User: Which surface does this 64-residue minibinder cover on its target, a YCII-related domain-containing protein from Siphonobacter?

Target: MQYYIQAYDFTDENALIRRMQARPAHLQRMRELKQAGHFIMGGAILSDAGAMIGSVIIMDFPEEFMLMKWLETEPYLLEKVWDRIEIKPFRQAEV

Starting binder: MSLSRQEAAKIFLRAMGGSDPNFIEILALVLQLSSPEFMELIERGANGDDAAMEQAKERYRSKP

Structure prediction before any mutation:
């Protein structure tokens, strides 16, 4: 099953600092998930001024429990980078 | 009593030992994406069906 994950960061004065500090671990986790065949695509949501303010990620897991295990270890959740998260089933269009 | 699916999932996650409210909220969203049979089991357990609760816990524990 593919899953669409959309997250927006906290908006306090230190939120971007926390994102930048956690980002190496986050990217390492994404590389591991990509190598395992789970990470399909993702990136930062940008403000009009080009600052990172959130994330969009498409994951493919055979079961939702693997999605739960990822989220429990996700550096952006552990380090209070993501405030709000939406998760939906997803189907990539054939183009 | 009419529990929402979100509240039923949160009751289940607390019964499994979850204590971080933010993670409970997020993981409850993910549980609602599980199979209809598993979510129905969670709903019955959260409504006081102890056999359903134990079955749900067993399925959850058996996941890798």
């Amino acid at each position: 099953m593919q899953y669409y994950i959309q997250a927006y960061d906290f908006t306090d004065e230190n939120a971007l600092i926390r994102r930048m500090q956690a980002r190496p671990a986050h990217l390492q986790r994404m590389r591991e998930l990509k190598q395992a065949g789970h990470f399909i695509m993702g990136g930062a949501i940008l403000s009009d001024a080009g600052a990172m303010i959130g994330s969009v990620i498409i994951m493919d897991f055979p079961e939702e429990f693997m999605l739960m295990k990822w989220l429990e270890t996700e550096p952006y959740l552990l380090e209070k980078v993501w405030d709000r998260i939406e998760i939906k089933p997803f189907r990539q269009a054939e183009v | 009593m009419s529990l929402s699916r979100q509240e039923a999932a949160k009751i289940f996650l607390r019964a499994m030992g979850g204590s971080d409210p933010n993670f409970i909220e997020i993981l409850a969203l993910v549980l609602q994406l599980s199979s209809p049979e598993f979510m129905e089991l969670i709903e019955r357990g959260a409504n006081g069906d102890d056999a359903a609760m134990e079955q749900a816990k067993e399925r959850y524990r058996s996941k890798p």

Model: It covers a largely hydrophobic helical patch, including target Phe65, Met68, Leu71 and Leu77, and neighbouring strand residues such as Ile85. The binder's second helix makes most of the contacts. All structures and binding effects here are computed, not measured.

User: Binder Leu29 only grazes target Ile85. Is p.Leu29Gln an improvement over the starting design?

Model: Yes, a predicted improvement, and it becomes the current lead. Gln29 hydrogen-bonds to the backbone of target Ile85 and Ile87. Its amide probably satisfies exposed polar groups on the strand, which leucine cannot do.

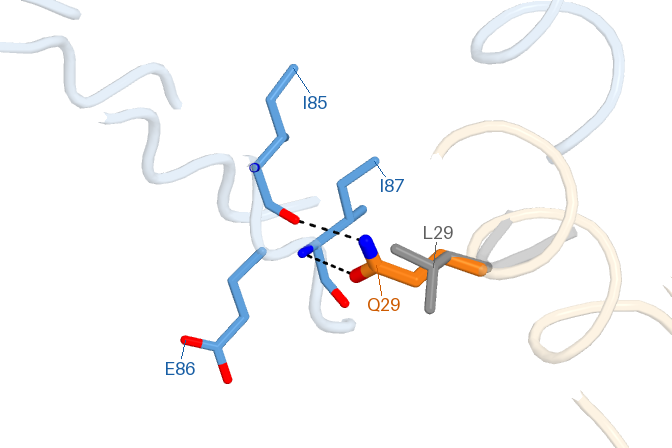
Substitution p.Leu29Gln beside target Ile85, Glu86 and Ile87, with the old side chain gray, the new orange and target residues blue. Here and below, any dashes link polar atoms that lie close in one sampled model; only those that persist from model to model count as bonds in the text.

User: Binder Gln29 holds that backbone, while Lys63 salt-bridges target Glu63 and rests against Phe65. Would p.Gln29Glu with p.Lys63Gln make binding worse or better?

Model: Far worse, by prediction, with no reliable bound structure. Glutamate lacks glutamine's hydrogen-bond donor and Gln63 lacks lysine's charge, so either could be responsible.

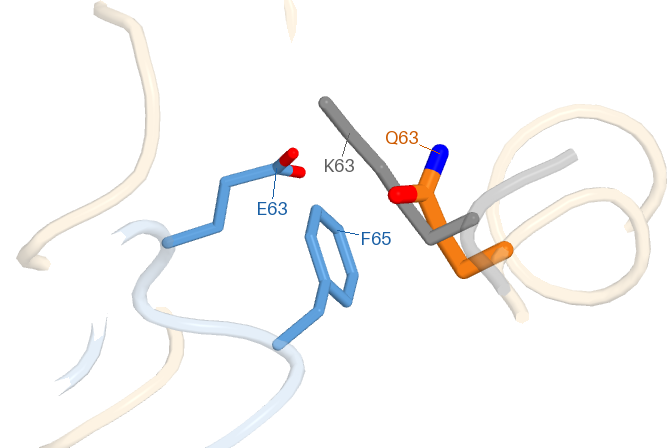
Substitution p.Lys63Gln near target Glu63 and Phe65.

User: Binder Leu31 and Tyr60 both contact target Met68, and Tyr60 also meets target Phe65. Is p.Leu31Phe with p.Tyr60Trp harmful or helpful?

Model: Harmful in the model. The binder's placement becomes uncertain; the larger side chains may crowd target Met68.

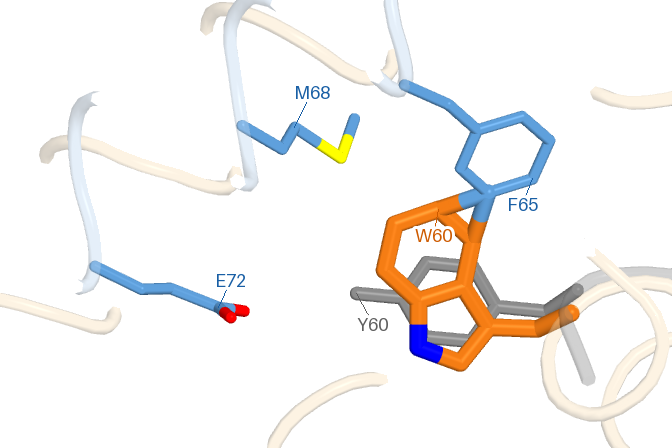
Substitution p.Tyr60Trp near target Phe65, Met68 and Glu72.

User: I need something at least as good as the current lead. Binder Ser34 touches target Glu64, and Tyr60 covers target Phe65 and Met68. Does p.Ser34Lys with p.Tyr60Met clear that bar?

Model: No, it is predicted to fall short. Lysine might seem suited to a nearby glutamate, but no dependable structure emerges to explain the result.

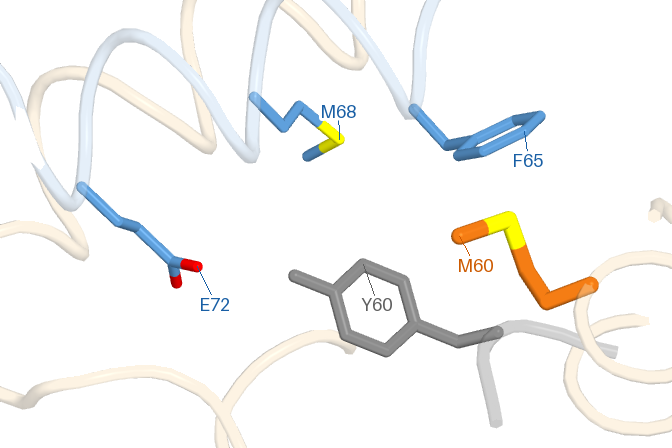
Substitution p.Tyr60Met near target Phe65, Met68 and Glu72.

User: Binder Tyr60 and Lys63 share target Phe65, with the lysine also pairing with target Glu63. Is p.Tyr60Phe with p.Lys63Tyr an improvement?

Model: No, a computed step backward, with no trustworthy placement. Losing the charge or the hydroxyl could matter, but their effects cannot be separated.

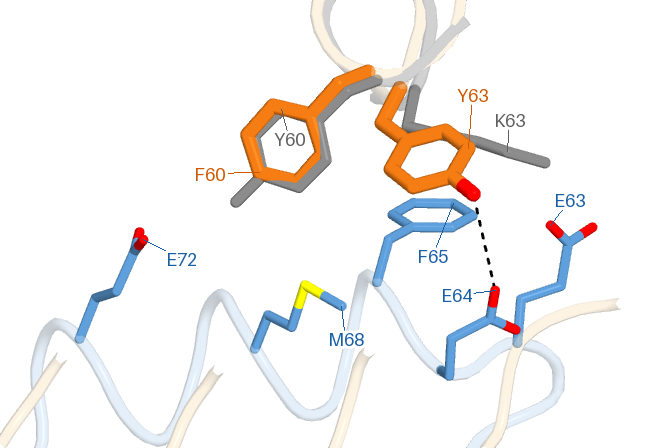
Substitutions p.Tyr60Phe and p.Lys63Tyr near target Glu63, Phe65 and Met68.

User: Binder Ile26 lies against target Leu77 and Ile85, and Tyr60 against target Phe65 and Met68. Would p.Ile26Leu with p.Tyr60Gln bind worse or better?

Model: Neither, by prediction, so the lead stays. Leu26 keeps both contacts and adds target Leu71, while Gln60 only brushes target Phe65. Binder Gln29 loses its bond to target Ile85, but binder Lys63 gains a salt bridge to target Glu64. Gains and losses may cancel.

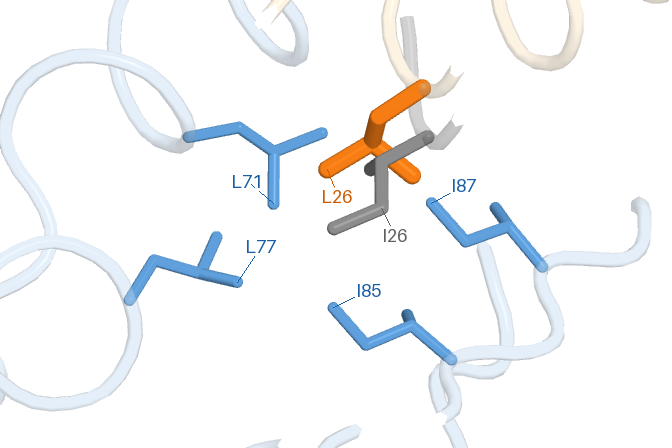
Substitution p.Ile26Leu among target Leu71, Leu77, Ile85 and Ile87.

User: Binder Asp20 hardly reaches target Lys80, and Phe23 contacts target Glu72, Leu77 and Leu78. Is p.Asp20Ser with p.Phe23Trp harmful or helpful?

Model: Harmful, as modelled. Ser20 has no stable contact. Trp23 keeps phenylalanine's partners and hydrogen-bonds to the backbone of target Leu71, but binder Gln29 loses both backbone bonds. The bulky indole may lever the helix off the strand.

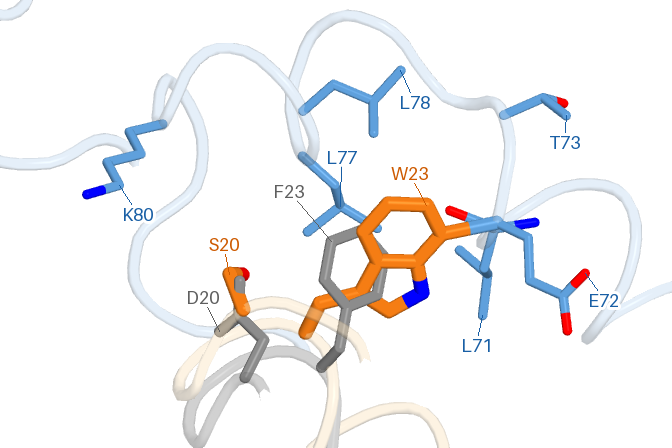
Substitutions p.Asp20Ser and p.Phe23Trp near target Leu71, Glu72, Leu77 and Lys80.

User: Binder Asn22 skims target Phe10 and Lys80, while Ile26 meets target Leu77 and Ile85. Does p.Asn22Leu with p.Ile26Ala at least match the current lead?

Model: Yes, it is predicted to surpass it, and both substitutions join Gln29 in the current lead. Leu22 settles against target Leu77, Ala26 makes only light contact, and binder Val30 reaches target Ile87, although the salt bridge to target Glu63 is lost. Leucine may take over hydrophobic packing while alanine lets the helix sit closer.

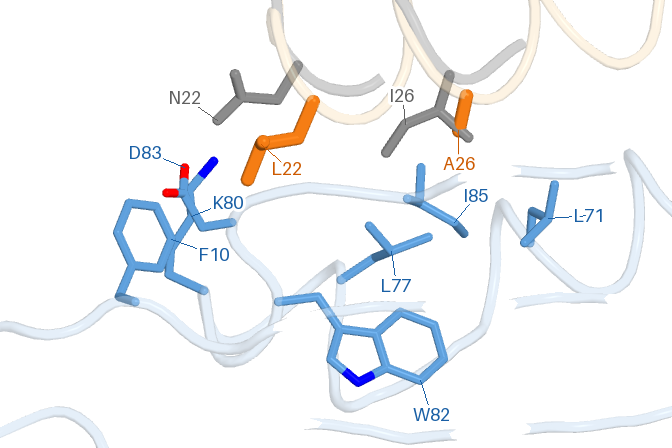
Substitutions p.Asn22Leu and p.Ile26Ala near target Leu71, Leu77, Trp82 and Ile85.

User: Binder Leu27 touches target Met68, Leu71 and Glu72, and binder Leu31 shares Met68. Is p.Leu27Pro with p.Leu31Pro an improvement?

Model: No, a large predicted step backward, without a credible bound structure. Proline cannot donate a backbone hydrogen bond, so two probably disrupt the main binding helix.

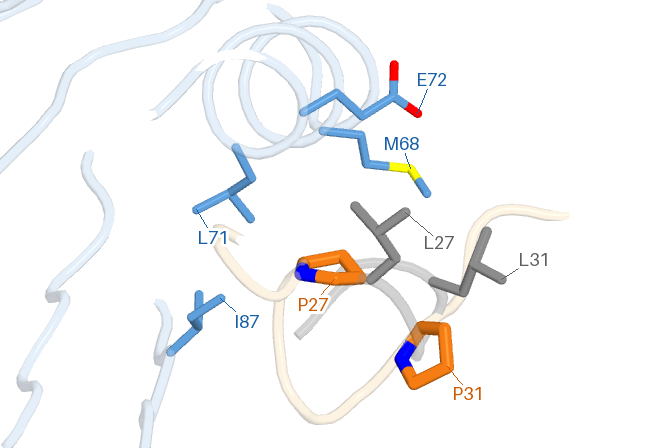
Substitutions p.Leu27Pro and p.Leu31Pro, laid onto the earlier design's pose, near target Met68, Leu71 and Glu72.

User: Binder Ser34 sits in a loop against target Glu64. Would p.Ser34Ala make binding worse or better?

Model: Neither, in the model, and the lead keeps serine. Alanine makes the same contact, suggesting that the hydroxyl contributes little.

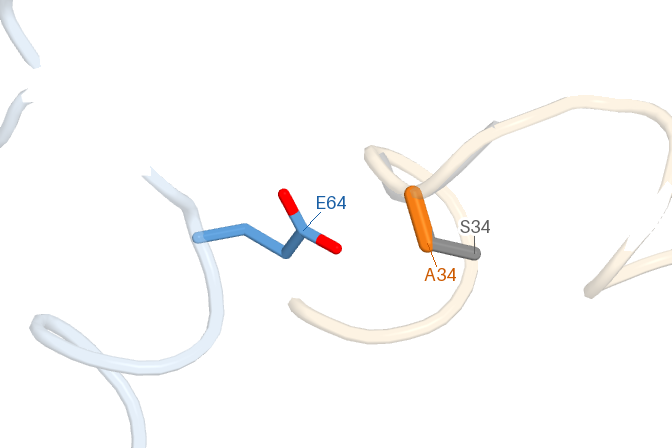
Substitution p.Ser34Ala beside target Glu64.

User: Binder Ala26 lightly touches target Leu71, Ile85 and Ile87. Is p.Ala26Leu harmful or helpful?

Model: Harmful, by prediction. Leu26 packs against target Leu71, Leu77 and Ile85, but binder Gln29 loses its bond to Ile85, and binder Val30 leaves target Glu64 and Ile87. This lone substitution suggests that bulk here displaces more useful contacts.

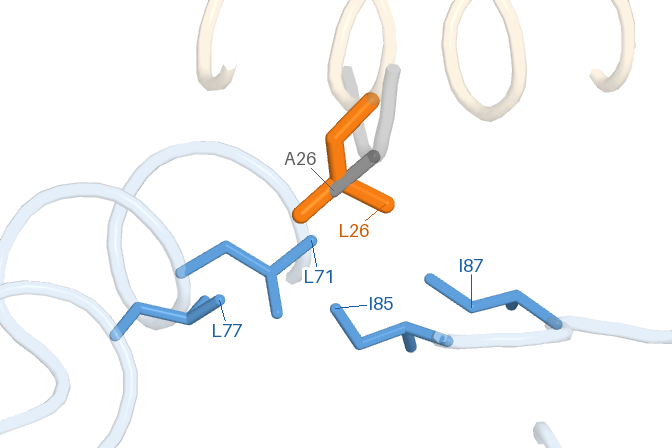
Substitution p.Ala26Leu among target Leu71, Leu77, Ile85 and Ile87.

User: Binder Val30 nestles among target Glu64, Leu67, Met68 and Ile87, while binder Ser35 just reaches Glu64. Is p.Val30Phe with p.Ser35Lys at least as good as the current lead?

Model: No, it is predicted to fall far short, with no settled placement. Phenylalanine probably overfills valine's space, though lysine may contribute.

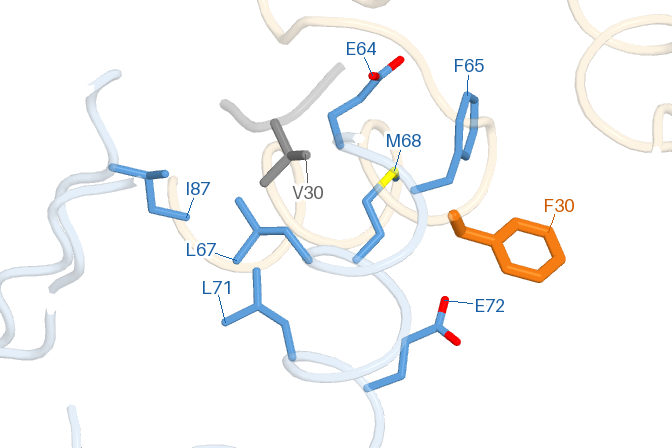
Substitution p.Val30Phe, laid onto the earlier design's pose, among target Glu64, Leu67, Met68 and Ile87.

User: Binder Leu22 contacts target Leu77, and Leu31 contacts target Met68. Is p.Leu22Val with p.Leu31Val an improvement?

Model: No, a modelled step backward. Val22 touches target Asp83 instead of Leu77, while Val31 retains its partner. Valine's shorter reach and lower helix propensity could both matter.

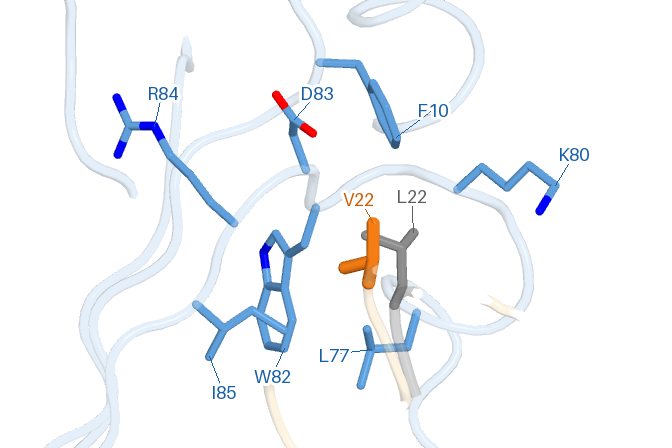
Substitution p.Leu22Val near target Leu77, Trp82 and Asp83.

User: With binder Leu22 on target Leu77, and Leu27 on target Met68, Leu71 and Glu72, would p.Leu22Phe with p.Leu27Ile bind worse or better?

Model: Far worse, by prediction. Phe22 spreads across target Leu77 and Trp82 through Ile85, but Ile27 keeps only target Met68, and binder Val30 loses target Leu67 and Ile87. Either substitution may unseat the middle of the helix.

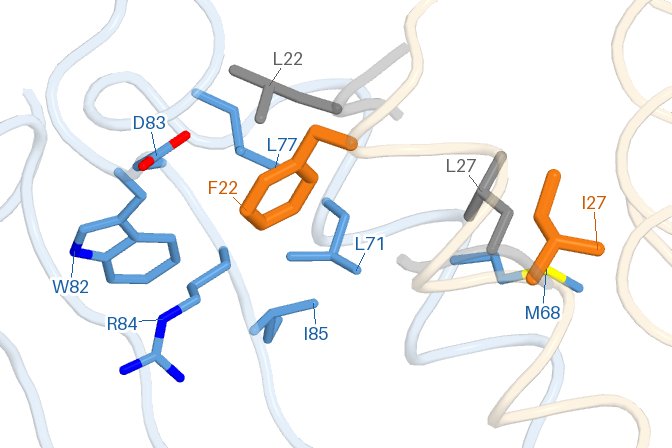
Substitutions p.Leu22Phe and p.Leu27Ile near target Met68, Leu71, Leu77 and Trp82.

User: In the current lead, binder loop residue Asp20 salt-bridges target Lys80. Is p.Asp20Asn harmful or helpful?

Model: Harmful, as computed. Asn20 has no lasting target contact. It is similar in size but neutral, which points to the lost charge.

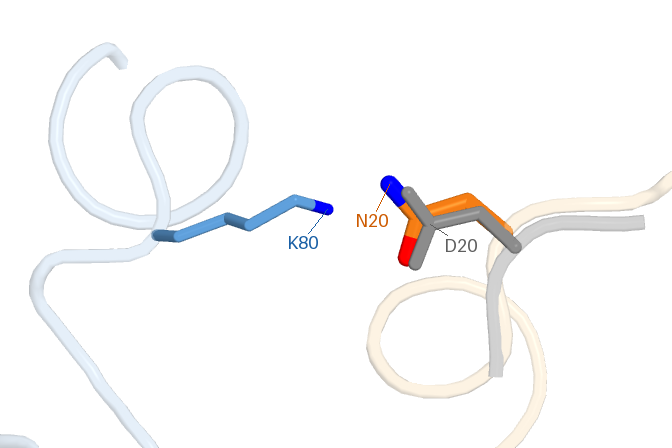
Substitution p.Asp20Asn near target Lys80.

User: Binder Phe23 contacts target Leu71, Glu72, Leu77 and Leu78, while the binder's terminal Pro64 grazes target Lys69. Does p.Phe23Leu with p.Pro64Arg clear the bar set by the current lead?

Model: Yes, it is predicted to surpass it by far, and becomes the current lead. Leu23 keeps those partners except Leu78, Arg64 salt-bridges target Glu72, and binder Leu22 gains target Trp82, Arg84 and Ile85. Closer seating and the new charge pair may both help; neither substitution is tested alone.

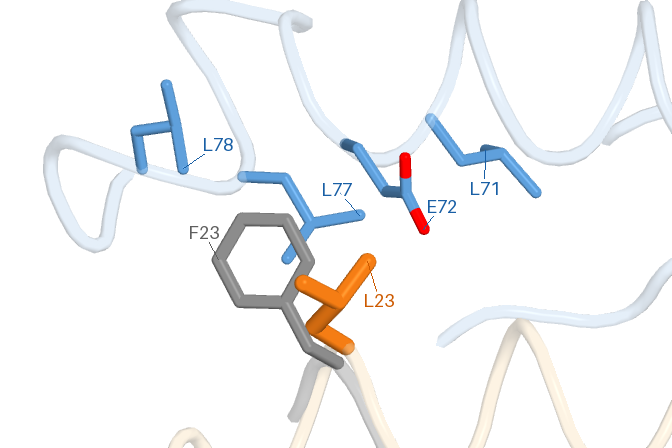
Substitution p.Phe23Leu near target Leu71, Glu72, Leu77 and Leu78.

User: Which design is best overall?

Model: That one, carrying p.Asn22Leu, p.Phe23Leu, p.Ile26Ala, p.Leu29Gln and p.Pro64Arg. Its predicted binding is far better than the starting design's, and its interface is modelled with confidence.

Final binder: MSLSRQEAAKIFLRAMGGSDPLLIEALAQVLQLSSPEFMELIERGANGDDAAMEQAKERYRSKR

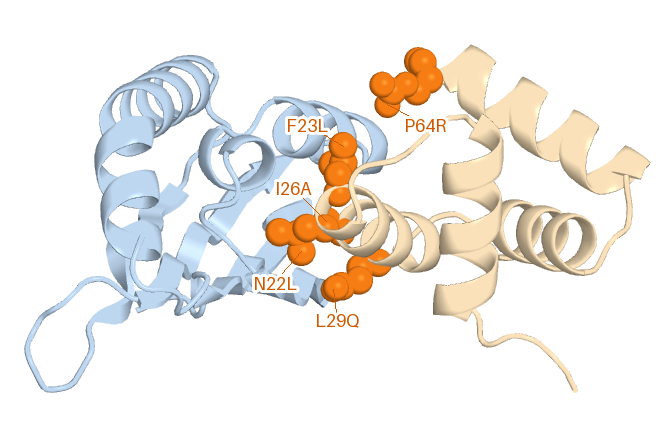
The final complex, target pale blue and binder pale orange, with side chains that differ from the start as orange spheres.

User: What does this target want from a binder?

Model: The predictions favor a closely seated helix with modest aliphatic side chains. Binder Leu22 and Leu23 flank target Leu77, binder Leu27 and Leu31 cover target Met68, and binder Val30 fits beside target Leu67 and Ile87. Binder position 26 does best small, and position 29 with a glutamine that bonds to the target's strand backbone.

At the edges, they favor complementary charges: binder Arg64 for target Glu72, and binder Asp20 near target Lys80, although that bridge is not among the final contacts. Binder position 34 accepts serine or alanine.

They disfavor prolines in the binding helix and variants that put larger aromatic rings at binder positions 22, 23, 30 or 31, though all of those involve paired substitutions. Extra local packing tends not to pay when it costs the contacts of binder Gln29 or Val30.